Designing a minibinder against a dienelactone hydrolase domain protein

The target is a dienelactone hydrolase domain-containing protein from Pseudoalteromonas, and the sequence used here may be just one domain of it. The site of interest takes in a strand and nearby helices and loops.

Target sequence: MNLVLVNDIFGKTAALKALAEELNAQSIVEPYGGVDMAFYNEQQAYEYFSQHISLDEYVAILQKAIKPLAGNIILIGFSVGASAIWSMSAHPAIKTIV

The starting minibinder, 71 residues long: MFIIFDYYGDKINIGRYKLIKGKNIVDITILISPGVKLTERQLEKLAEKIIEKLKKSDSKKKYKVYIEYSN

In silico complex, binder last:
Amino acid sequence: MNLVLVNDIFGKTAALKALAEELNAQSIVEPYGGVDMAFYNEQQAYEYFSQHISLDEYVAILQKAIKPLAGNIILIGFSVGASAIWSMSAHPAIKTIV
Amino acid sequence: MFIIFDYYGDKINIGRYKLIKGKNIVDITILISPGVKLTERQLEKLAEKIIEKLKKSDSKKKYKVYIEYSN
Repeated sequence: MNLVLVNDIFGKTAALKALAEELNAQSIVEPYGGVDMAFYNEQQAYEYFSQHISLDEYVAILQKAIKPLAGNIILIGFSVGASAIWSMSAHPAIKTIV
Repeated sequence: MFIIFDYYGDKINIGRYKLIKGKNIVDITILISPGVKLTERQLEKLAEKIIEKLKKSDSKKKYKVYIEYSN
């Protein structure tokens, strides 16, 4: 089973890595090529993502990352990562937990 | 075109998206591929575990988990 985290606009942060370890995630998908961007706030991250990536490009990154994975996949997306998963997939059955 | 809530709880249009100054809501999507054999209870525990860890990091935010089964 391939559990994959698809992160928000902050990219590869220490908090994300800690969550991946807790969940025994196989891999992390993030928009910045593995670079710790060290954004100091959400506005800086948003401006960078909007100028240099975009949702369409993040969807392409996600599709490329999961394409070589064989077998059963669980994707867990956060914020814009959730949006990328939404954009990639059909949504015939959705269950909401608050 | 679909409307998706972003990191800040604001809407994003698929195909042309726009991240805007957000709210204290974090959307989380769990997409389950067809071969996955998790019970509903196991999925609920997974979602609760994710929310618990995120709340330790930022207790002021609200977290919404959507579980989606791919075709």

All structures and binding outcomes here are computational estimates, and none has been measured. The model cannot place the starting design on the target with confidence. That design is the first lead, and each candidate is made from the current lead and compared with it. Substitutions are always in the binder.

What does D27->N do in the binder's third strand? Predicted binding is improved, and the candidate becomes the current lead. The binder now has a defined position, with N27 forming a backbone-to-backbone hydrogen bond to target S79. Aspartate has the same backbone atoms, so the benefit is probably indirect, perhaps from removing a charge near the interface.

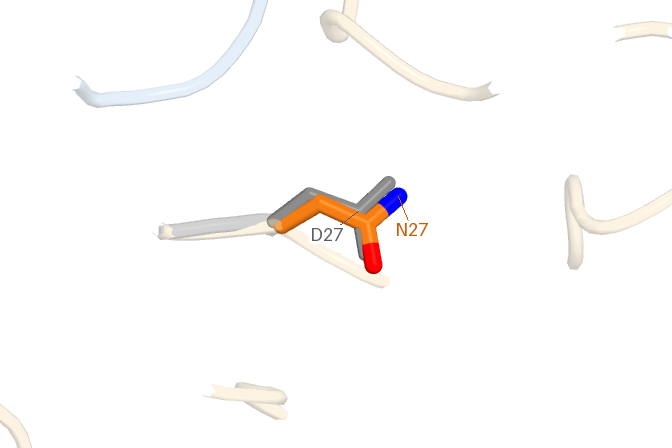
D27->N, with the old side chain gray and the new one orange; target residues, blue in close-ups, are too distant to appear here. Here and below, any dashes link polar atoms that lie close in one sampled model; a bond that most other predictions lack is treated as absent in the text.

What about I30->R in the third strand with K49->L in the first helix? The pair is far less likely to bind, by the model, and is dropped. In the lead, I30 rests against target I76 and K49 against target E22 and L23; the candidate cannot be placed reliably. A charge beside isoleucine and the loss of a lysine beside glutamate are both plausible causes.

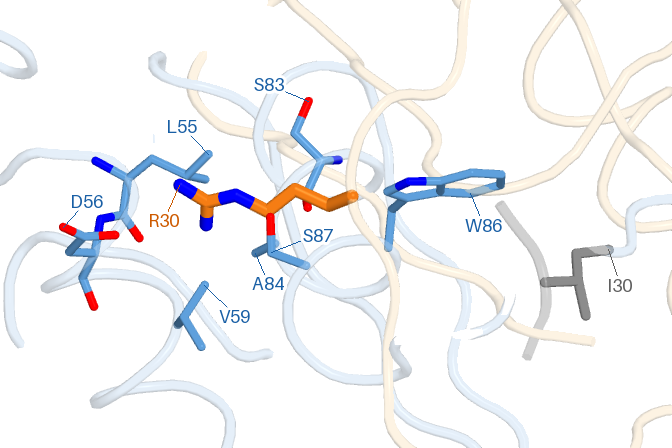
I30->R, laid onto the earlier design's pose, with target residues including L55, V59, S83 and W86.

How does I28->E fare in the same strand? Predicted affinity is much lower, so I28 stays. Isoleucine lies against target F78, whereas with glutamate the model finds no convincing arrangement. A carboxylate is probably a poor partner for that nonpolar ring.

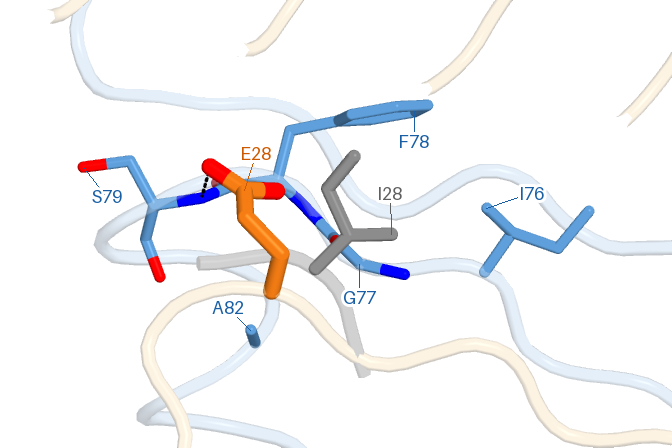
I28->E beside target I76, G77, F78, S79 and A82.

What happens with Y7->F in a loop and E40->K in the first helix? Together they are expected to hurt, and neither is kept. In the lead, Y7 contacts target I9 and Y46, and E40 forms a salt bridge with target K95. The candidate has no dependable placement. Turning that salt bridge into a repulsion could explain it, though the lost tyrosine hydroxyl may also matter.

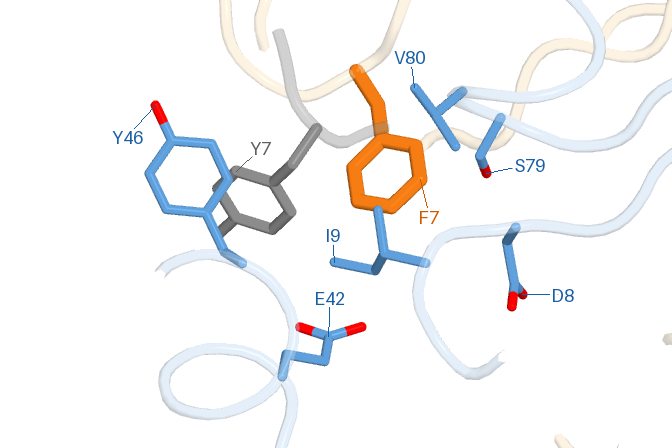
Y7->F, laid onto the earlier design's pose, with target residues including D8, I9 and Y46.

Does Y69->R in the fourth strand make a difference? Predicted affinity is higher, and this becomes the current lead. Y69 only grazes target H91, while R69 lies against target I94. The binder also shifts, bringing its Y17 onto target W86, H91 and P92, so the gain may owe something to the new seating.

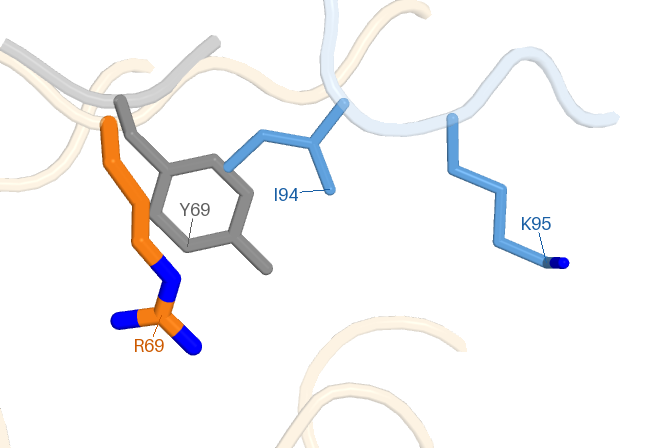
Y69->R with target I94 and K95.

What comes of I50->L in the first helix? Predicted binding is reduced, and I50 stays. Isoleucine reaches both L23 and I76 of the target, but leucine keeps only I76, although binder I51 picks up target I97. The two side chains are the same size, which suggests that branching matters here.

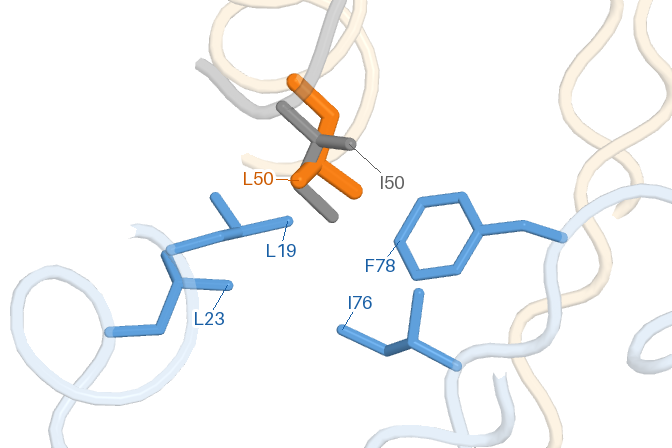
I50->L among target L19, L23, I76 and F78.

How about G15->R in a loop with T29->V in the third strand? This candidate is more likely to bind, by the model, and both substitutions carry forward. R15 brushes target H91, where glycine had no lasting contact. V29 keeps the backbone bond to target G77 and the contacts with target A82 and I85, but gives up threonine's hydrogen bonds to target A82 and W86 and its packing against W86. As the binder shifts, its K49 gains a salt bridge with target E22 and its Y17 leaves target W86, H91 and P92. Valine may suit the nonpolar surroundings better, but neither substitution can be credited alone.

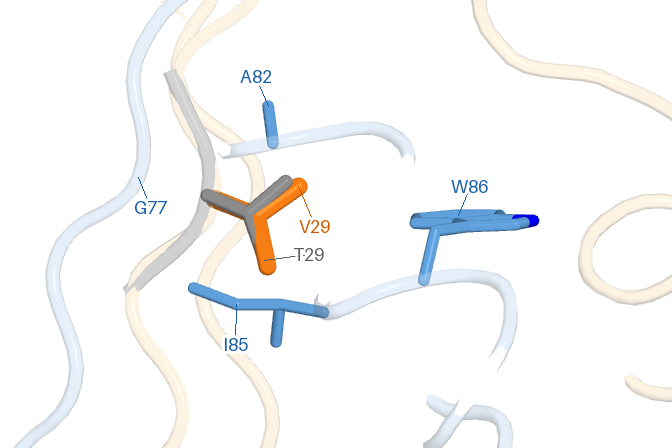
T29->V with target G77, A82, I85 and W86.

What does Y7->F do by itself? Predicted binding is essentially unchanged, and the lead stands. By now Y7 only skims target I94, and F7 holds no steady contact, so the hydroxyl seems to have little to do in this arrangement.

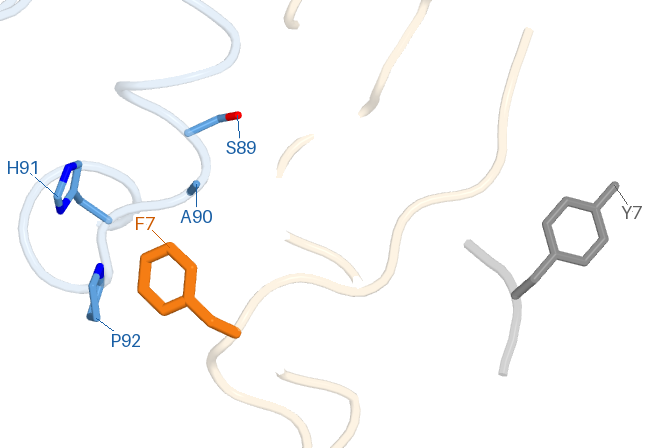
Y7->F, with the old binder laid onto the new pose, near target S89, A90, H91 and P92.

And R15->H in the loop with I28->V in the third strand? Predicted affinity is about the same, so neither is adopted. H15 loses arginine's faint touch on target H91, while V28 still meets target F78. Unlike glutamate, a smaller hydrophobic residue appears adequate at position 28.

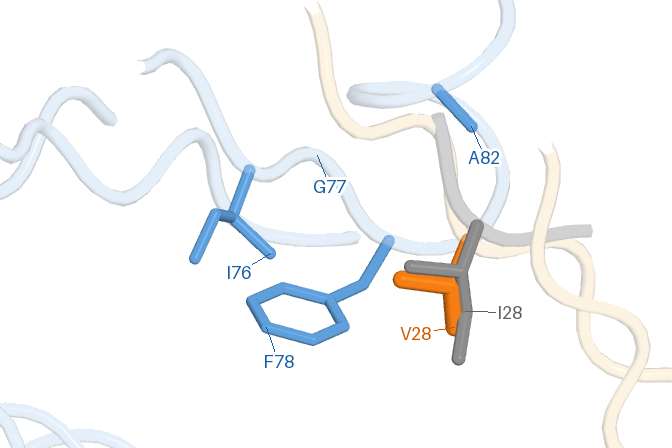
I28->V with target I76, G77, F78 and A82.

Where do V26->M in the third strand and E68->L in the fourth take the design? They are expected to help, and the candidate takes over as the current lead. V26 hardly reaches target S79, whereas M26 settles against target F78. L68 trades glutamate's hydrogen bond to target S89 and contact with target H91 for packing against target W86. Binder L19 also gains target S83, while K49 loses its salt bridge. Both new side chains put nonpolar surface on aromatic rings, a likely source of their joint benefit.

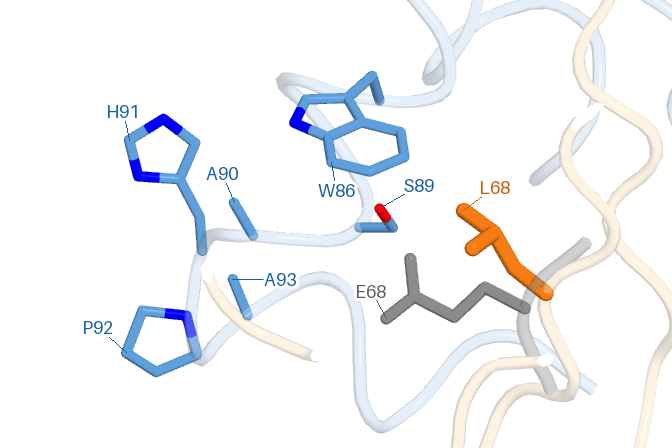
E68->L with target residues including W86, S89 and H91.

What follows from F5->I in the first strand and S70->A in a loop? Predicted binding holds level, and the lead is retained. Neither position has a lasting contact with the target before or after.

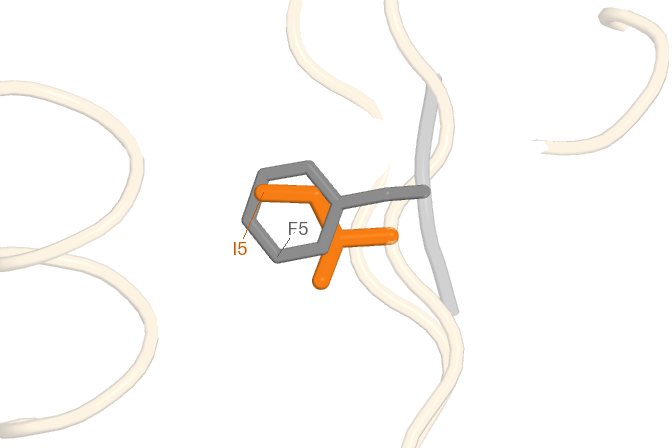
F5->I, with no target residue near enough to draw.

How does the model respond to I14->R in a loop and I32->V in the third strand? It finds the candidate about as likely to bind, and the lead stays. Unlike I14, R14 lightly touches target W86, S89 and A90, and V32 preserves the contact with target I74. Binder K49 regains its salt bridge with target E22 as binder L19 leaves target S83.

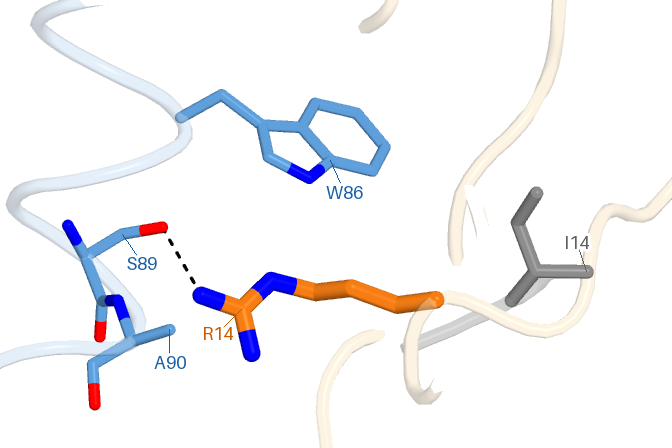
I14->R, with the old binder laid onto the new pose, beside target W86, S89 and A90.

What about I32->V alone? Predicted affinity is much the same, and I32 remains. Both side chains sit against target I74, so the extra carbon looks dispensable.

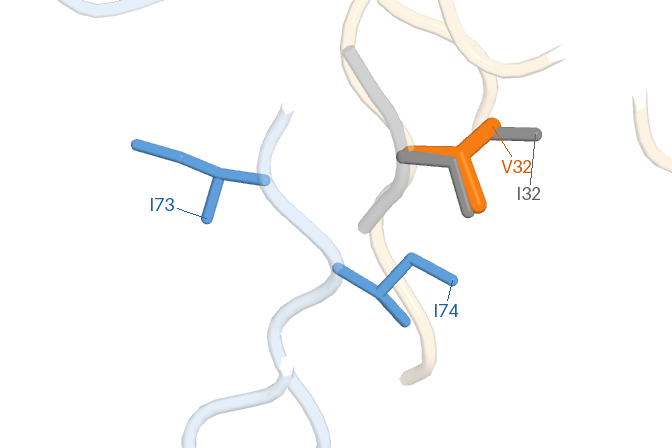
I32->V with target I73 and I74.

What is the effect of L46->Y in the first helix with L68->M in the fourth strand? Predicted binding is sharply reduced, and both are discarded. L46 just grazes target L23 and I76, while Y46 presses against I76; M68, like leucine, contacts target W86. These contacts do not explain so large a loss. Tyrosine may be too bulky, or methionine too flexible.

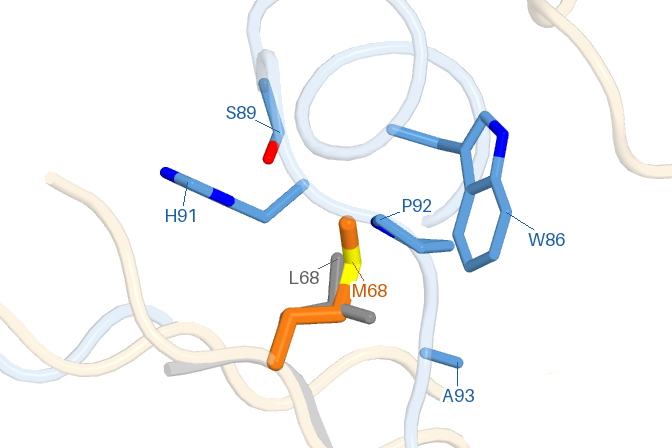
L68->M with target residues including W86, S89 and H91.

What if V29->T and L68->E restore two of the starting strand residues? Predicted affinity is lower, so the lead keeps V29 and L68. T29 makes the same contacts as valine with target G77, A82 and I85, but E68 loses target W86 and finds no steady partner. The binder shifts, and its L54 meets target L19. Losing leucine's contact with the tryptophan is a plausible cause, though threonine may contribute.

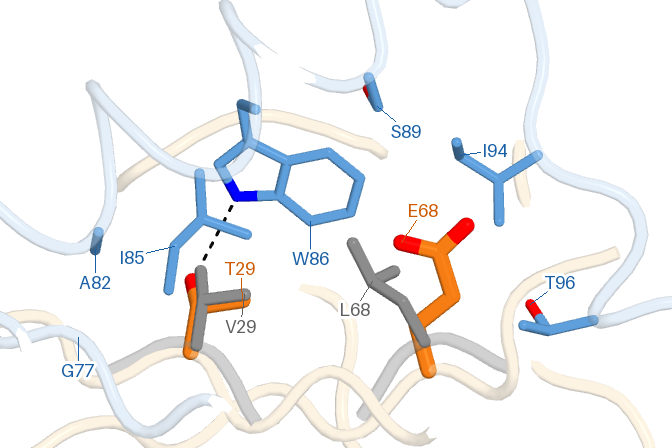
V29->T and L68->E with target residues including G77, A82, I85 and W86.

How does I14->R in the loop fare alongside E40->K in the first helix? Predicted binding is about unchanged, and neither is taken up. Where I14 has no steady partner, R14 contacts target W86 and A90, with a backbone hydrogen bond to W86 and another hydrogen bond to target S89. Binder R15 and S33 gain hydrogen bonds to target A90 and N72 respectively, while binder L19 loses target S83. The added bonds bring no net predicted gain. Position 40 now has no steady contact with either charge, which may be why the reversal is tolerated.

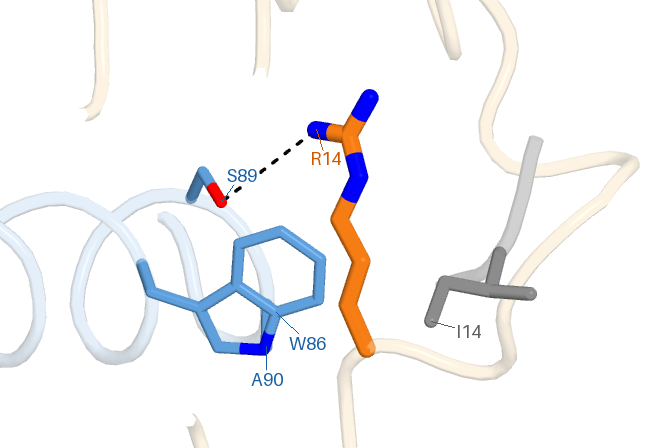
I14->R near target W86, S89 and A90, with the old binder laid onto the new pose.

The best design overall carries G15->R, V26->M, D27->N, T29->V, E68->L and Y69->R. By the model, it is far more likely to bind than the start, and its interface is predicted with confidence.

Final sequence: MFIIFDYYGDKINIRRYKLIKGKNIMNIVILISPGVKLTERQLEKLAEKIIEKLKKSDSKKKYKVYILRSN

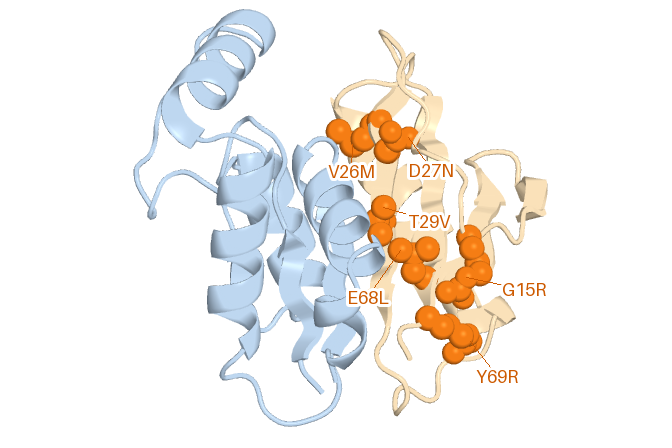
The whole final complex, with the target pale blue, the binder pale orange and side chains that differ from the start as orange spheres.

The predictions favor a binder that pairs a strand with the target's own. Binder N27, V29, L31 and S33 make backbone hydrogen bonds to target S79, G77, L75 and I73, respectively. Hydrophobic side chains surround this pairing: M26 and I28 on target F78, V29 on target A82 and I85, I30 on target I76, L31 on target L75 and I85, and I32 on target I74. Valine is tolerated at 28 and 32, and asparagine is preferred to aspartate at 27.

In the binder's helix, the model prefers isoleucine to leucine at 50, against target L23, I76 and F78. L54 adds to the cover on target F78, and K49 and K53 lie beside target E22, with K53 forming a salt bridge. Elsewhere, binder L19, Y66 and L68 give target W86 nonpolar and aromatic partners. Arginine is favored over tyrosine at 69, although it is not among the final contacts.

The predictions argue against acidic residues at binder positions 27 and 28. They also disfavor I30->R with K49->L, L46->Y with L68->M, and V29->T with L68->E, although blame within each pair is unresolved. Once the strand and its hydrophobic flanks are seated, the substitutions tried at outlying positions 5, 7, 14, 40 and 70 do little for predicted binding.